Scientist: The target is a polymerase beta nucleotidyltransferase domain-containing protein from Weissella, possibly just one domain of it: MLLNLPTEKLSLNEIKQRVKSIFSQYDIKKAYIYGSYVNGNFDFTSDYDLLLDGFYGKGQPFIGHKASLRELQRKLEKALNREVDIILLSNLMSPSTNKLDEEFKQNVKRDMVLIYGE

The starting 92-residue minibinder is: MRELIRRLRRVRNTEDPEEKRRLAEEALASIGEDIFREIERAAYANPNVAYPEVSGYPSVEPYNSSRYSLYKLEKKAERVLVYAEVVERARQ

Predicted starting complex, target first:
């Protein structure tokens, strides 16, 4: 699959504007951006790294379903004109099995910036 | 530039995950500021350059941070390689 890469780094407000109508189609409580976008190391090799906090089990579409999450990912990639990597808050709240997992989780929690919800 | 391309092609062709990680980290760490800027300029000048998808799964649900970090590293290495090749072709 060919992606139109790289594209200009969007401002935080532009990201919020573009994702609002997309996220509203899903059972999502909050969404955050993290990673190189936040740390100042964003360059032509970077994706937008997103963390989603949603309601699993009820609502529509349910983001816990693999098909719904991929659909959301593709909509976001089209809207933001860059690859998007998504993790779910439930994955961050699971017990870590090793030191590297724990460091990753702490870095995400330290860096994340709200882009959708309250 | 030719040496960076050679290193990154070796990353692409390495199957063992631990060796691939080591080679990718070494190749990316070796990039000087001037060379990186040159590749970056080529990247923004050529936004429609096709690159192969990195083998594996998009990280919509990171299962293991080691696998996730390797996936991200592979994507970075491949993106640098594609545009380094653009720069090298333009020099000819």
């Amino acid at each position: 699959m060919l992606l139109n890469l790289p594209t200009e780094k969007l401002s935080l407000n532009e990201i919020k504007q573009r994702v609002k109508s997309i996220f509203s189609q899903y059972d999502i409580k909050k969404a955050y951006i993290y990673g190189s976008y936040v740390n100042g190391n964003f360059d032509f090799t970077s994706d937008y790294d997103l963390l989603l906090d949603g309601f699993y089990g009820k609502g529509q579409p349910f983001i816990g379903h693999k098909a719904s999450l991929r659909e959301l990912q593709r909509k976001l990639e089209k809207a933001l004109n860059r690859e998007v990597d998504i993790i779910l808050l439930s994955n961050l709240m699971s017990p870590s099995t090793n030191k590297l997992d724990e460091e990753f989780k702490q870095n995400v929690k330290r860096d994340m910036v709200l882009i959708y919800g309250e | 530039m030719r040496e960076l391309i050679r290193r990154l092609r070796r990353v692409r062709n390495t199957e063992d995950p631990e060796e691939k990680r080591r080679l990718a980290e070494e190749a990316l760490a070796s990039i000087g500021e001037d060379i990186f800027r040159e590749i970056e300029r080529a990247a923004y000048a050529n936004p429609n350059v096709a690159y192969p998808e990195v083998s594996g799964y998009p990280s919509v649900e990171p299962y293991n941070s080691s696998r996730y970090s390797l996936y991200k590293l592979e994507k970075k290495a491949e993106r640098v390689l594609v545009y380094a090749e653009v720069v090298e072709r333009a020099r000819q």

What is the site like?

Colleague: The target offers a loop bearing Phe44 and Thr45, an acidic patch of Asp47, Asp49, Glu83 and Asp85, and a helix carrying Asp101 and Phe104. All structures and binding effects here are computed, not measured. Replacements are always in the binder, and the residues they touch are the target's.

Scientist: Take isoleucine 39 to leucine, proline 47 to phenylalanine, serine 65 to alanine and tyrosine 68 to glutamate. Ile39 touches Phe44, Pro47 grazes Leu5, Ser65 hydrogen-bonds to Asp101, and Tyr68 meets Tyr34 and Phe104. Are they worth keeping?

Colleague: No, predicted binding declines sharply, with no reliable pose. Glu68 may contribute, trading an aromatic ring for negative charge near an acidic surface.

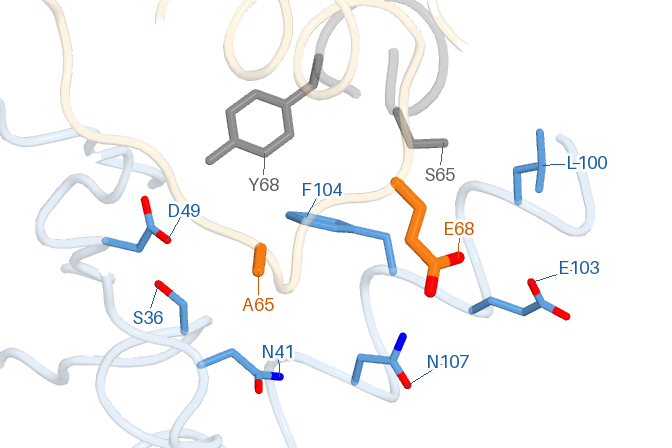
Serine 65 to alanine and tyrosine 68 to glutamate, overlaid on the starting pose near target Asp49 and Phe104, with old side chains gray, new ones orange and target residues blue. Dashes in these pictures mark polar contacts in a single prediction; the description keeps to bonds found in a majority of the models.

Scientist: Glu40 rests against Phe44, and Lys72 forms salt bridges with Asp47, Asp49 and Asp85. Do glutamate 40 to alanine and lysine 72 to serine improve binding?

Colleague: No, modelled binding is worse. Ala40 still touches Phe44, but Ser72 holds nothing steadily, probably being too short and uncharged. The binder shifts, and its Tyr68 loses the hydrogen bond to Tyr34.

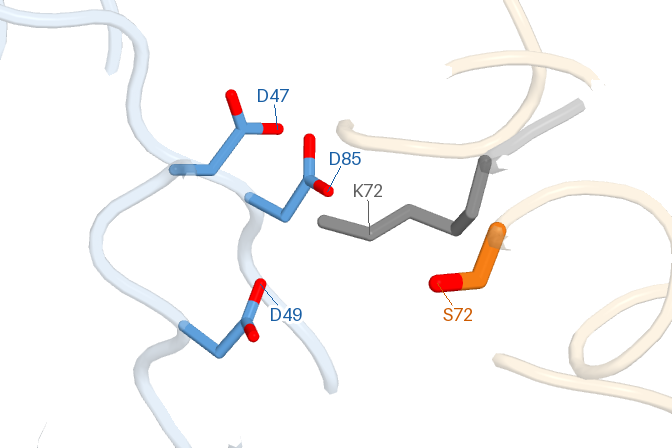
Lysine 72 to serine, with target Asp47, Asp49 and Asp85.

Scientist: At those same patches, how do isoleucine 39 to valine and lysine 72 to glutamine change binding?

Colleague: They are predicted to erode it. Val39 keeps Phe44, while Gln72 only hydrogen-bonds to Asp85. A neutral amide seems a poor substitute for positive charge among carboxylates.

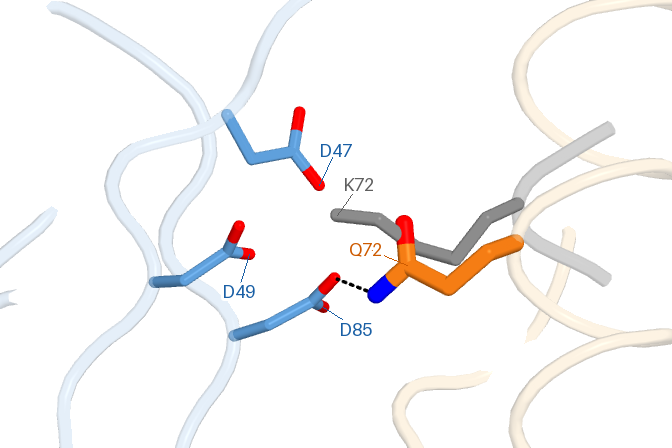
Lysine 72 to glutamine, with target Asp47, Asp49 and Asp85.

Scientist: Ser59 brushes Ile86, Tyr71 hydrogen-bonds to Asp85, and Lys72 bridges the aspartates. With serine 59 to isoleucine, tyrosine 71 to histidine and lysine 72 to alanine, would binding get stronger?

Colleague: No, it is expected to weaken. Ile59 reaches Gln73, but His71 and Ala72 have no lasting partners. Losing hold of the acidic patch likely outweighs that gain.

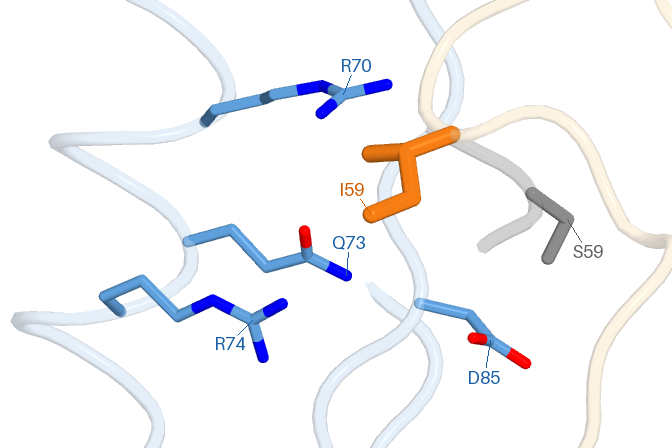
Serine 59 to isoleucine, with target Arg70, Gln73 and Arg74.

Scientist: Ala43 nestles against Pro6 and Phe44, and Asn46 skims Leu5. Are alanine 43 to glycine and asparagine 46 to arginine deleterious?

Colleague: Yes, in the prediction. Gly43 only grazes Leu5 and Pro6, and Arg46 adds no contact. Glycine removes a methyl group from the interface and may loosen the helix.

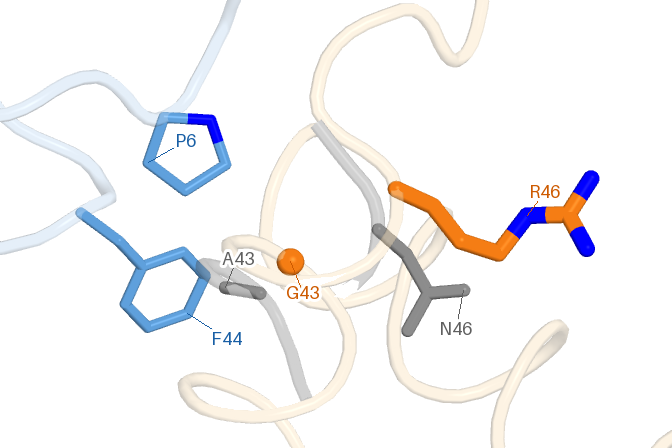
Alanine 43 to glycine and asparagine 46 to arginine, with target Pro6 and Phe44.

Scientist: Glu53 has no steady partner, while Ser65 hydrogen-bonds to Asp101 and touches Phe104. Are glutamate 53 to lysine and serine 65 to alanine worth keeping?

Colleague: Yes, predicted binding improves, making this the current lead. Ala65 keeps a backbone hydrogen bond to Asp101 and meets Leu100, so the hydroxyl appears dispensable. Lys53 has no steady partner either, though its charge may suit the acidic site.

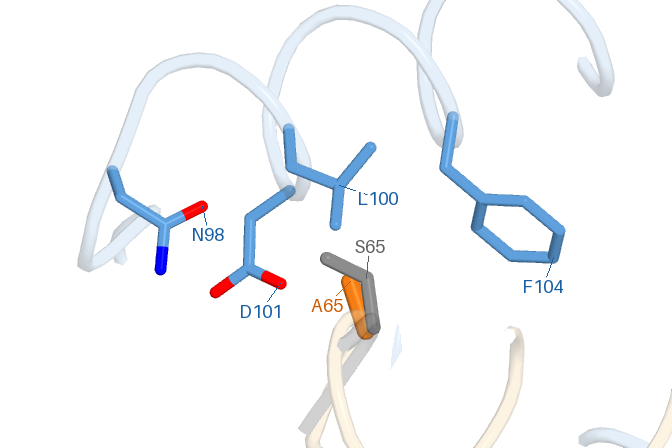
Serine 65 to alanine, with target Leu100, Asp101 and Phe104.

Scientist: From that lead, consider glutamate 40 to leucine, lysine 75 to phenylalanine and arginine 79 to leucine. Glu40 touches Phe44, Lys75 and Arg79 pair with Asp47 and Glu83, and Lys75 also reaches Asp85. Does binding improve?

Colleague: No, it is predicted to be far worse, without a credible pose. Hydrophobic side chains probably leave those carboxylates uncompensated.

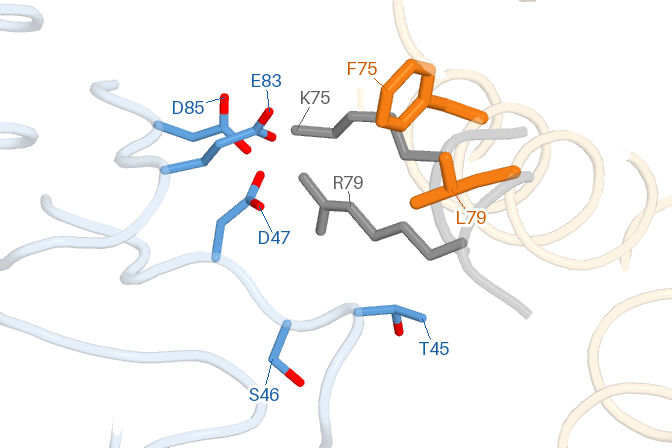
Arginine 79 to leucine and lysine 75 to phenylalanine, with target Asp47, Glu83 and Asp85.

Scientist: Glu40 touches Phe44, Tyr51 leans on Asn4, and Glu61's backbone hydrogen-bonds to Asn91. How do glutamate 40 to aspartate, tyrosine 51 to lysine and glutamate 61 to leucine affect binding?

Colleague: They erode it in the model. Asp40 keeps Phe44, Lys51 hydrogen-bonds to Asn4's backbone, and Leu61 meets Leu69. The binder's Tyr63 loses Ile87, but these exchanges don't clearly explain the decline.

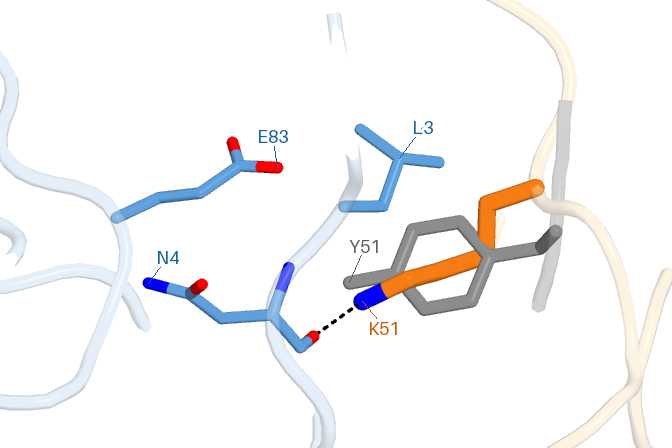
Tyrosine 51 to lysine, with target Leu3, Asn4 and Glu83.

Scientist: Ala43 touches Phe44, and Lys75 bridges Asp47, Glu83 and Asp85. Would alanine 43 to leucine and lysine 75 to arginine strengthen binding?

Colleague: No, computed binding weakens. Arg75 keeps Glu83 and Asp85 but misses Asp47. Leu43 still meets Phe44, yet the binder's Tyr44 loses Thr7 and Phe44, perhaps displaced by the extra bulk.

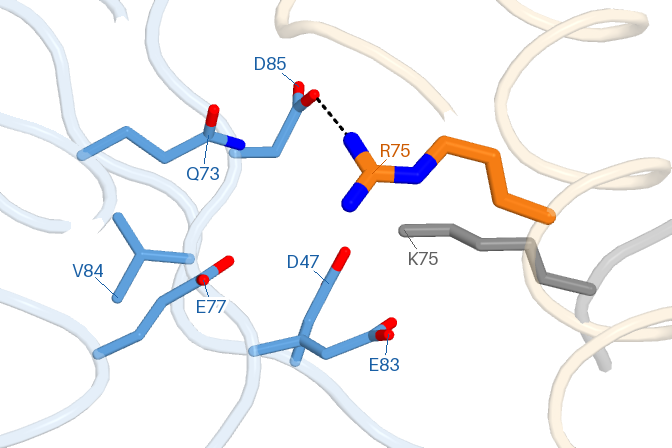
Lysine 75 to arginine, with target Asp47, Glu83 and Asp85.

Scientist: Consider glutamate 40 to histidine, valine 60 to methionine, tyrosine 63 to glutamine and lysine 75 to phenylalanine. The old residues touch, respectively, Phe44, Lys66, Ile87 and Phe104, and the acidic patch. Is this deleterious?

Colleague: Yes, severely so in the prediction, and no dependable pose emerges. Losing Lys75's charge is a plausible cause, as is losing Tyr63's ring.

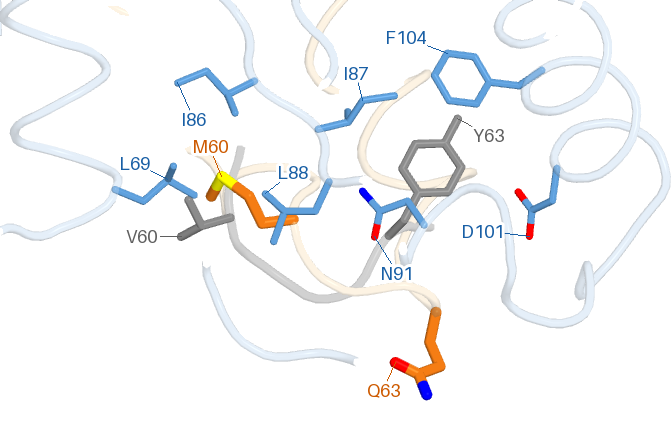
Valine 60 to methionine and tyrosine 63 to glutamine, with target Leu69, Ile87 and Phe104.

Scientist: Tyr71 hydrogen-bonds to Asp85, while Arg79 bonds to Thr45's backbone and pairs with Asp47 and Glu83. Are tyrosine 71 to threonine and arginine 79 to asparagine worth adopting?

Colleague: No, expected binding falls steeply. Thr71 loses steady contact, and Asn79 merely touches Thr45. Both seem too short for the carboxylates, and asparagine lacks the charge.

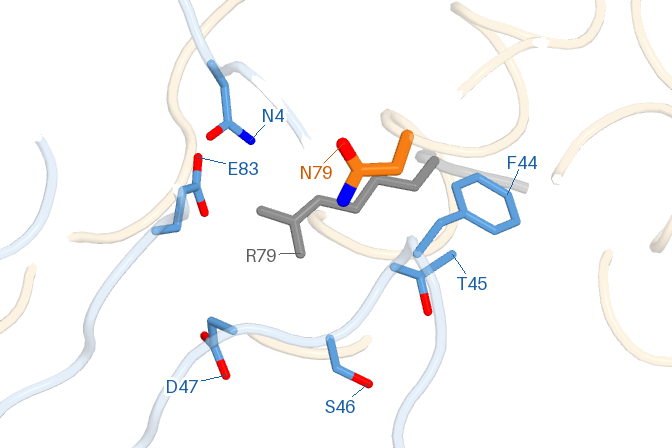
Arginine 79 to asparagine, with target Thr45, Asp47 and Glu83.

Scientist: Phe36 covers Asp43 and Phe44, Tyr44 lies along Pro6 to Glu8 and bonds to Arg82, and Lys75 and Arg79 hold the acidic patch. Do phenylalanine 36 to methionine, tyrosine 44 to arginine, lysine 75 to asparagine and arginine 79 to isoleucine improve binding?

Colleague: No, predicted binding worsens, and the pose moves. Met36 keeps only Phe44, Arg44 and Asn75 lack steady partners, and Ile79 meets Leu3 and Thr45. New salt bridges from the binder's Lys53 and Lys76 apparently compensate only partly.

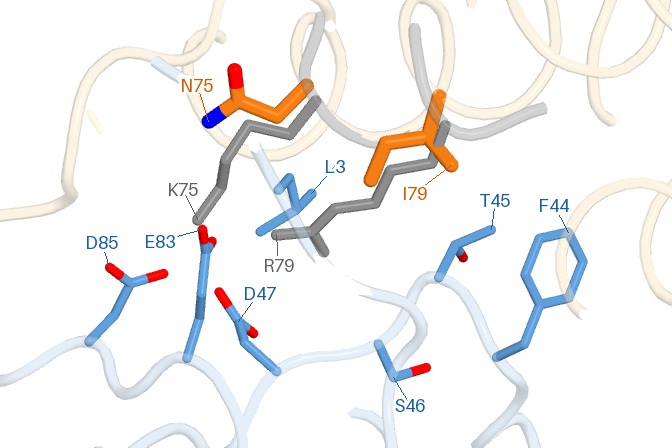
Arginine 79 to isoleucine and lysine 75 to asparagine, with target Thr45, Asp47 and Glu83.

Scientist: Phe36 and Ile39 both contact Phe44, and Pro58 grazes Arg70. What do phenylalanine 36 to leucine, isoleucine 39 to threonine and proline 58 to tyrosine do?

Colleague: They erode modelled binding. Tyr58 reaches Gln73, and Leu36 and Thr39 retain Phe44, but position 36 loses Asp43. Smaller side chains may cover the target's ring less well.

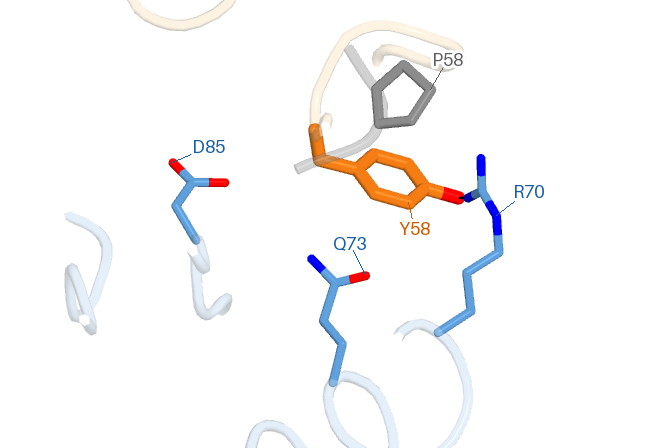
Proline 58 to tyrosine, with target Arg70 and Gln73.

Scientist: Glu40 touches Phe44, Glu61's backbone bonds to Asn91, and Val80 skims Phe44 and Thr45. With glutamate 40 to serine, glutamate 61 to tyrosine and valine 80 to isoleucine, would binding get stronger?

Colleague: Yes, it is predicted to, and this becomes the current lead. Ser40 keeps Phe44, and Tyr61 only brushes the target. Ile80 settles against Thr45, which also gains a hydrogen bond from the binder's Lys76. Closer packing and less negative charge may both help.

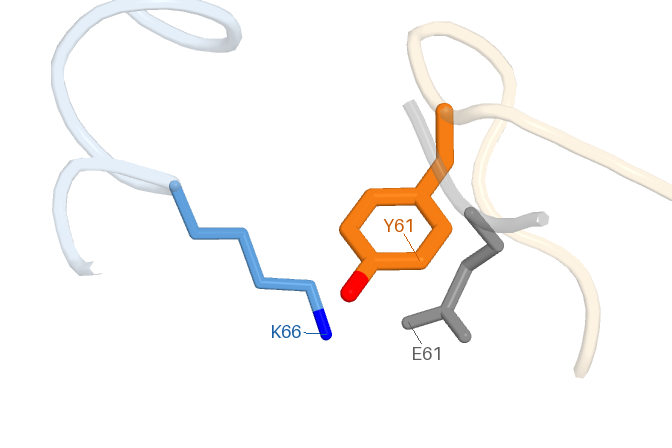
Glutamate 61 to tyrosine, with target Lys66.

Scientist: Tyr61 now grazes Lys66, Tyr68 touches Phe104, and Arg79 pairs with Asp47 and Glu83. Are tyrosine 61 to histidine, tyrosine 68 to arginine and arginine 79 to glutamate deleterious?

Colleague: Yes, predicted binding is far worse, with no trustworthy pose. Glu79 probably repels the former partners of that position, and position 68 loses its ring.

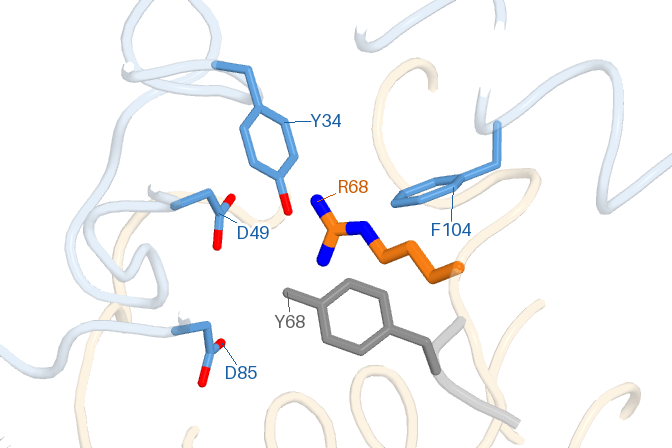
Tyrosine 68 to arginine, overlaid on the lead's pose, with target Tyr34, Asp49 and Phe104.

Scientist: Consider phenylalanine 36 to tyrosine, tyrosine 44 to aspartate, lysine 53 to tyrosine and tyrosine 68 to glutamate. Phe36 and Tyr44 contact Phe44, Lys53 pairs with Glu77, and Tyr68 meets Phe104. Are these worth keeping?

Colleague: No, computed binding drops heavily, and the pose is uncertain. Swapping interface rings for carboxylates likely costs packing and adds repulsion.

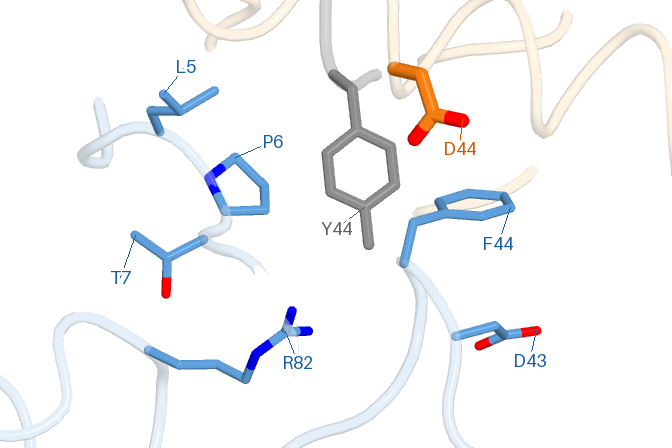
Tyrosine 44 to aspartate, with target Pro6, Phe44 and Arg82.

Scientist: Ile31 and Ile35 have no steady partners, Ala50 touches Leu2, and Ser59 hydrogen-bonds to Gln73 and, backbone to backbone, Ile86. Do isoleucine 31 to alanine, isoleucine 35 to glutamine, alanine 50 to proline and serine 59 to glycine improve binding?

Colleague: Yes, in the prediction, so this is now the current lead. Gly59 keeps the Ile86 bond, and the other replacements make no steady contact. The binder's Tyr51 gains Leu5 and Pro6, though its Lys72 loses Asp47. Proline and glycine may help the loop fit, but the contacts don't settle it.

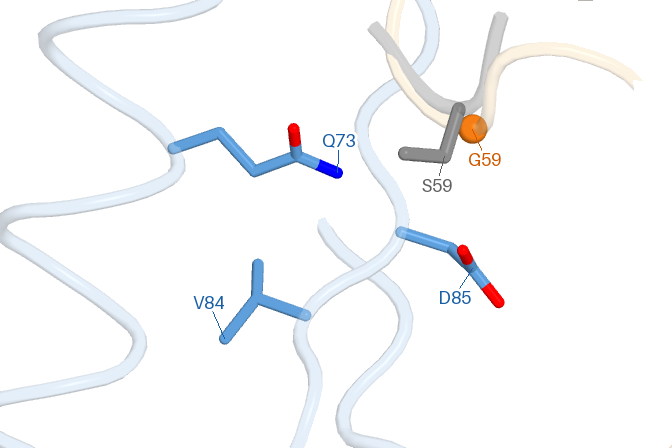
Serine 59 to glycine, with target Gln73, Val84 and Asp85.

Scientist: Tyr44 lies along Pro6 to Glu8, Ala65 meets Leu100 and Phe104, Lys72 pairs with Asp49 and Asp85, and Lys76 with Asp43. How do tyrosine 44 to histidine, alanine 65 to valine, lysine 72 to glutamine and lysine 76 to leucine change binding?

Colleague: They are predicted to erode it greatly, leaving no convincing pose. Losing the lysines' charges is a likely contributor, and valine may crowd position 65.

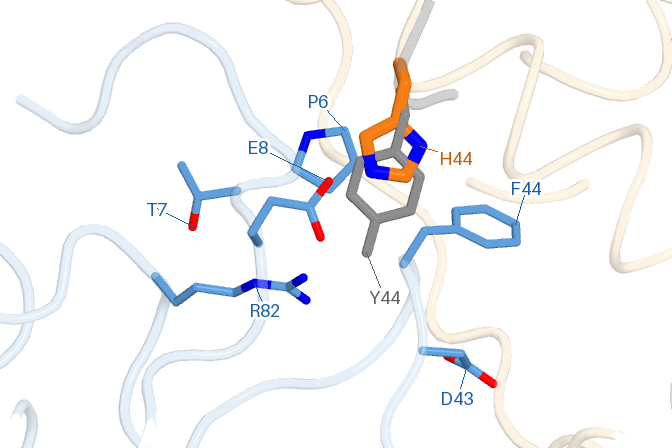
Tyrosine 44 to histidine, overlaid on the lead's pose, with target Pro6, Phe44 and Arg82.

Scientist: Which design is best overall?

Colleague: The current lead, with a confidently modelled interface and far better predicted binding than the start: MRELIRRLRRVRNTEDPEEKRRLAEEALASAGEDQFREISRAAYANPNVPYPKVSGYPGVYPYNASRYSLYKLEKKAERILVYAEVVERARQ

It carries forward Ala31, Gln35, Ser40, Pro50, Lys53, Gly59, Tyr61, Ala65 and Ile80.

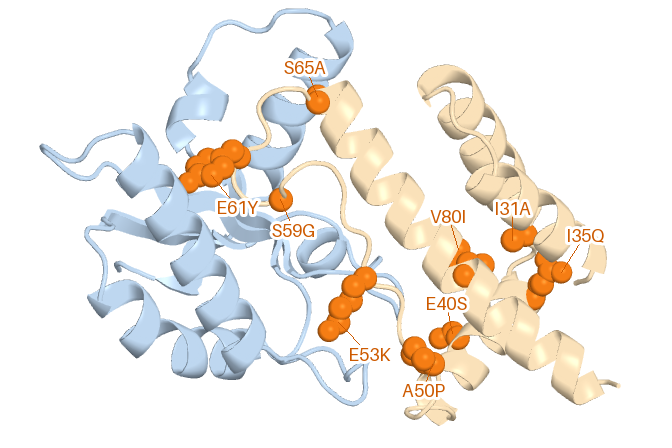
The final complex, with the target pale blue, the binder pale orange and side chains differing from the start as orange spheres.

Scientist: What does this target want from a binder?

Colleague: Replacements always come in groups here, so individual credit is inferred. The predictions favor the binder's Lys72, Lys75, Lys76 and Arg79 facing the target's acids, with Tyr71 hydrogen-bonding to Asp85. Around the target's Phe44 and Thr45, they favor aromatic Phe36 and Tyr44, aliphatic Ile39 and Ile80, and small Ala43. Against its Phe104, they favor Tyr68 and compact Ala65. The binder's loop and positions 40 and 65 appear to allow some tuning. The predictions argue against neutralizing or reversing those positive charges, replacing those aromatic rings, or making position 43 larger or smaller.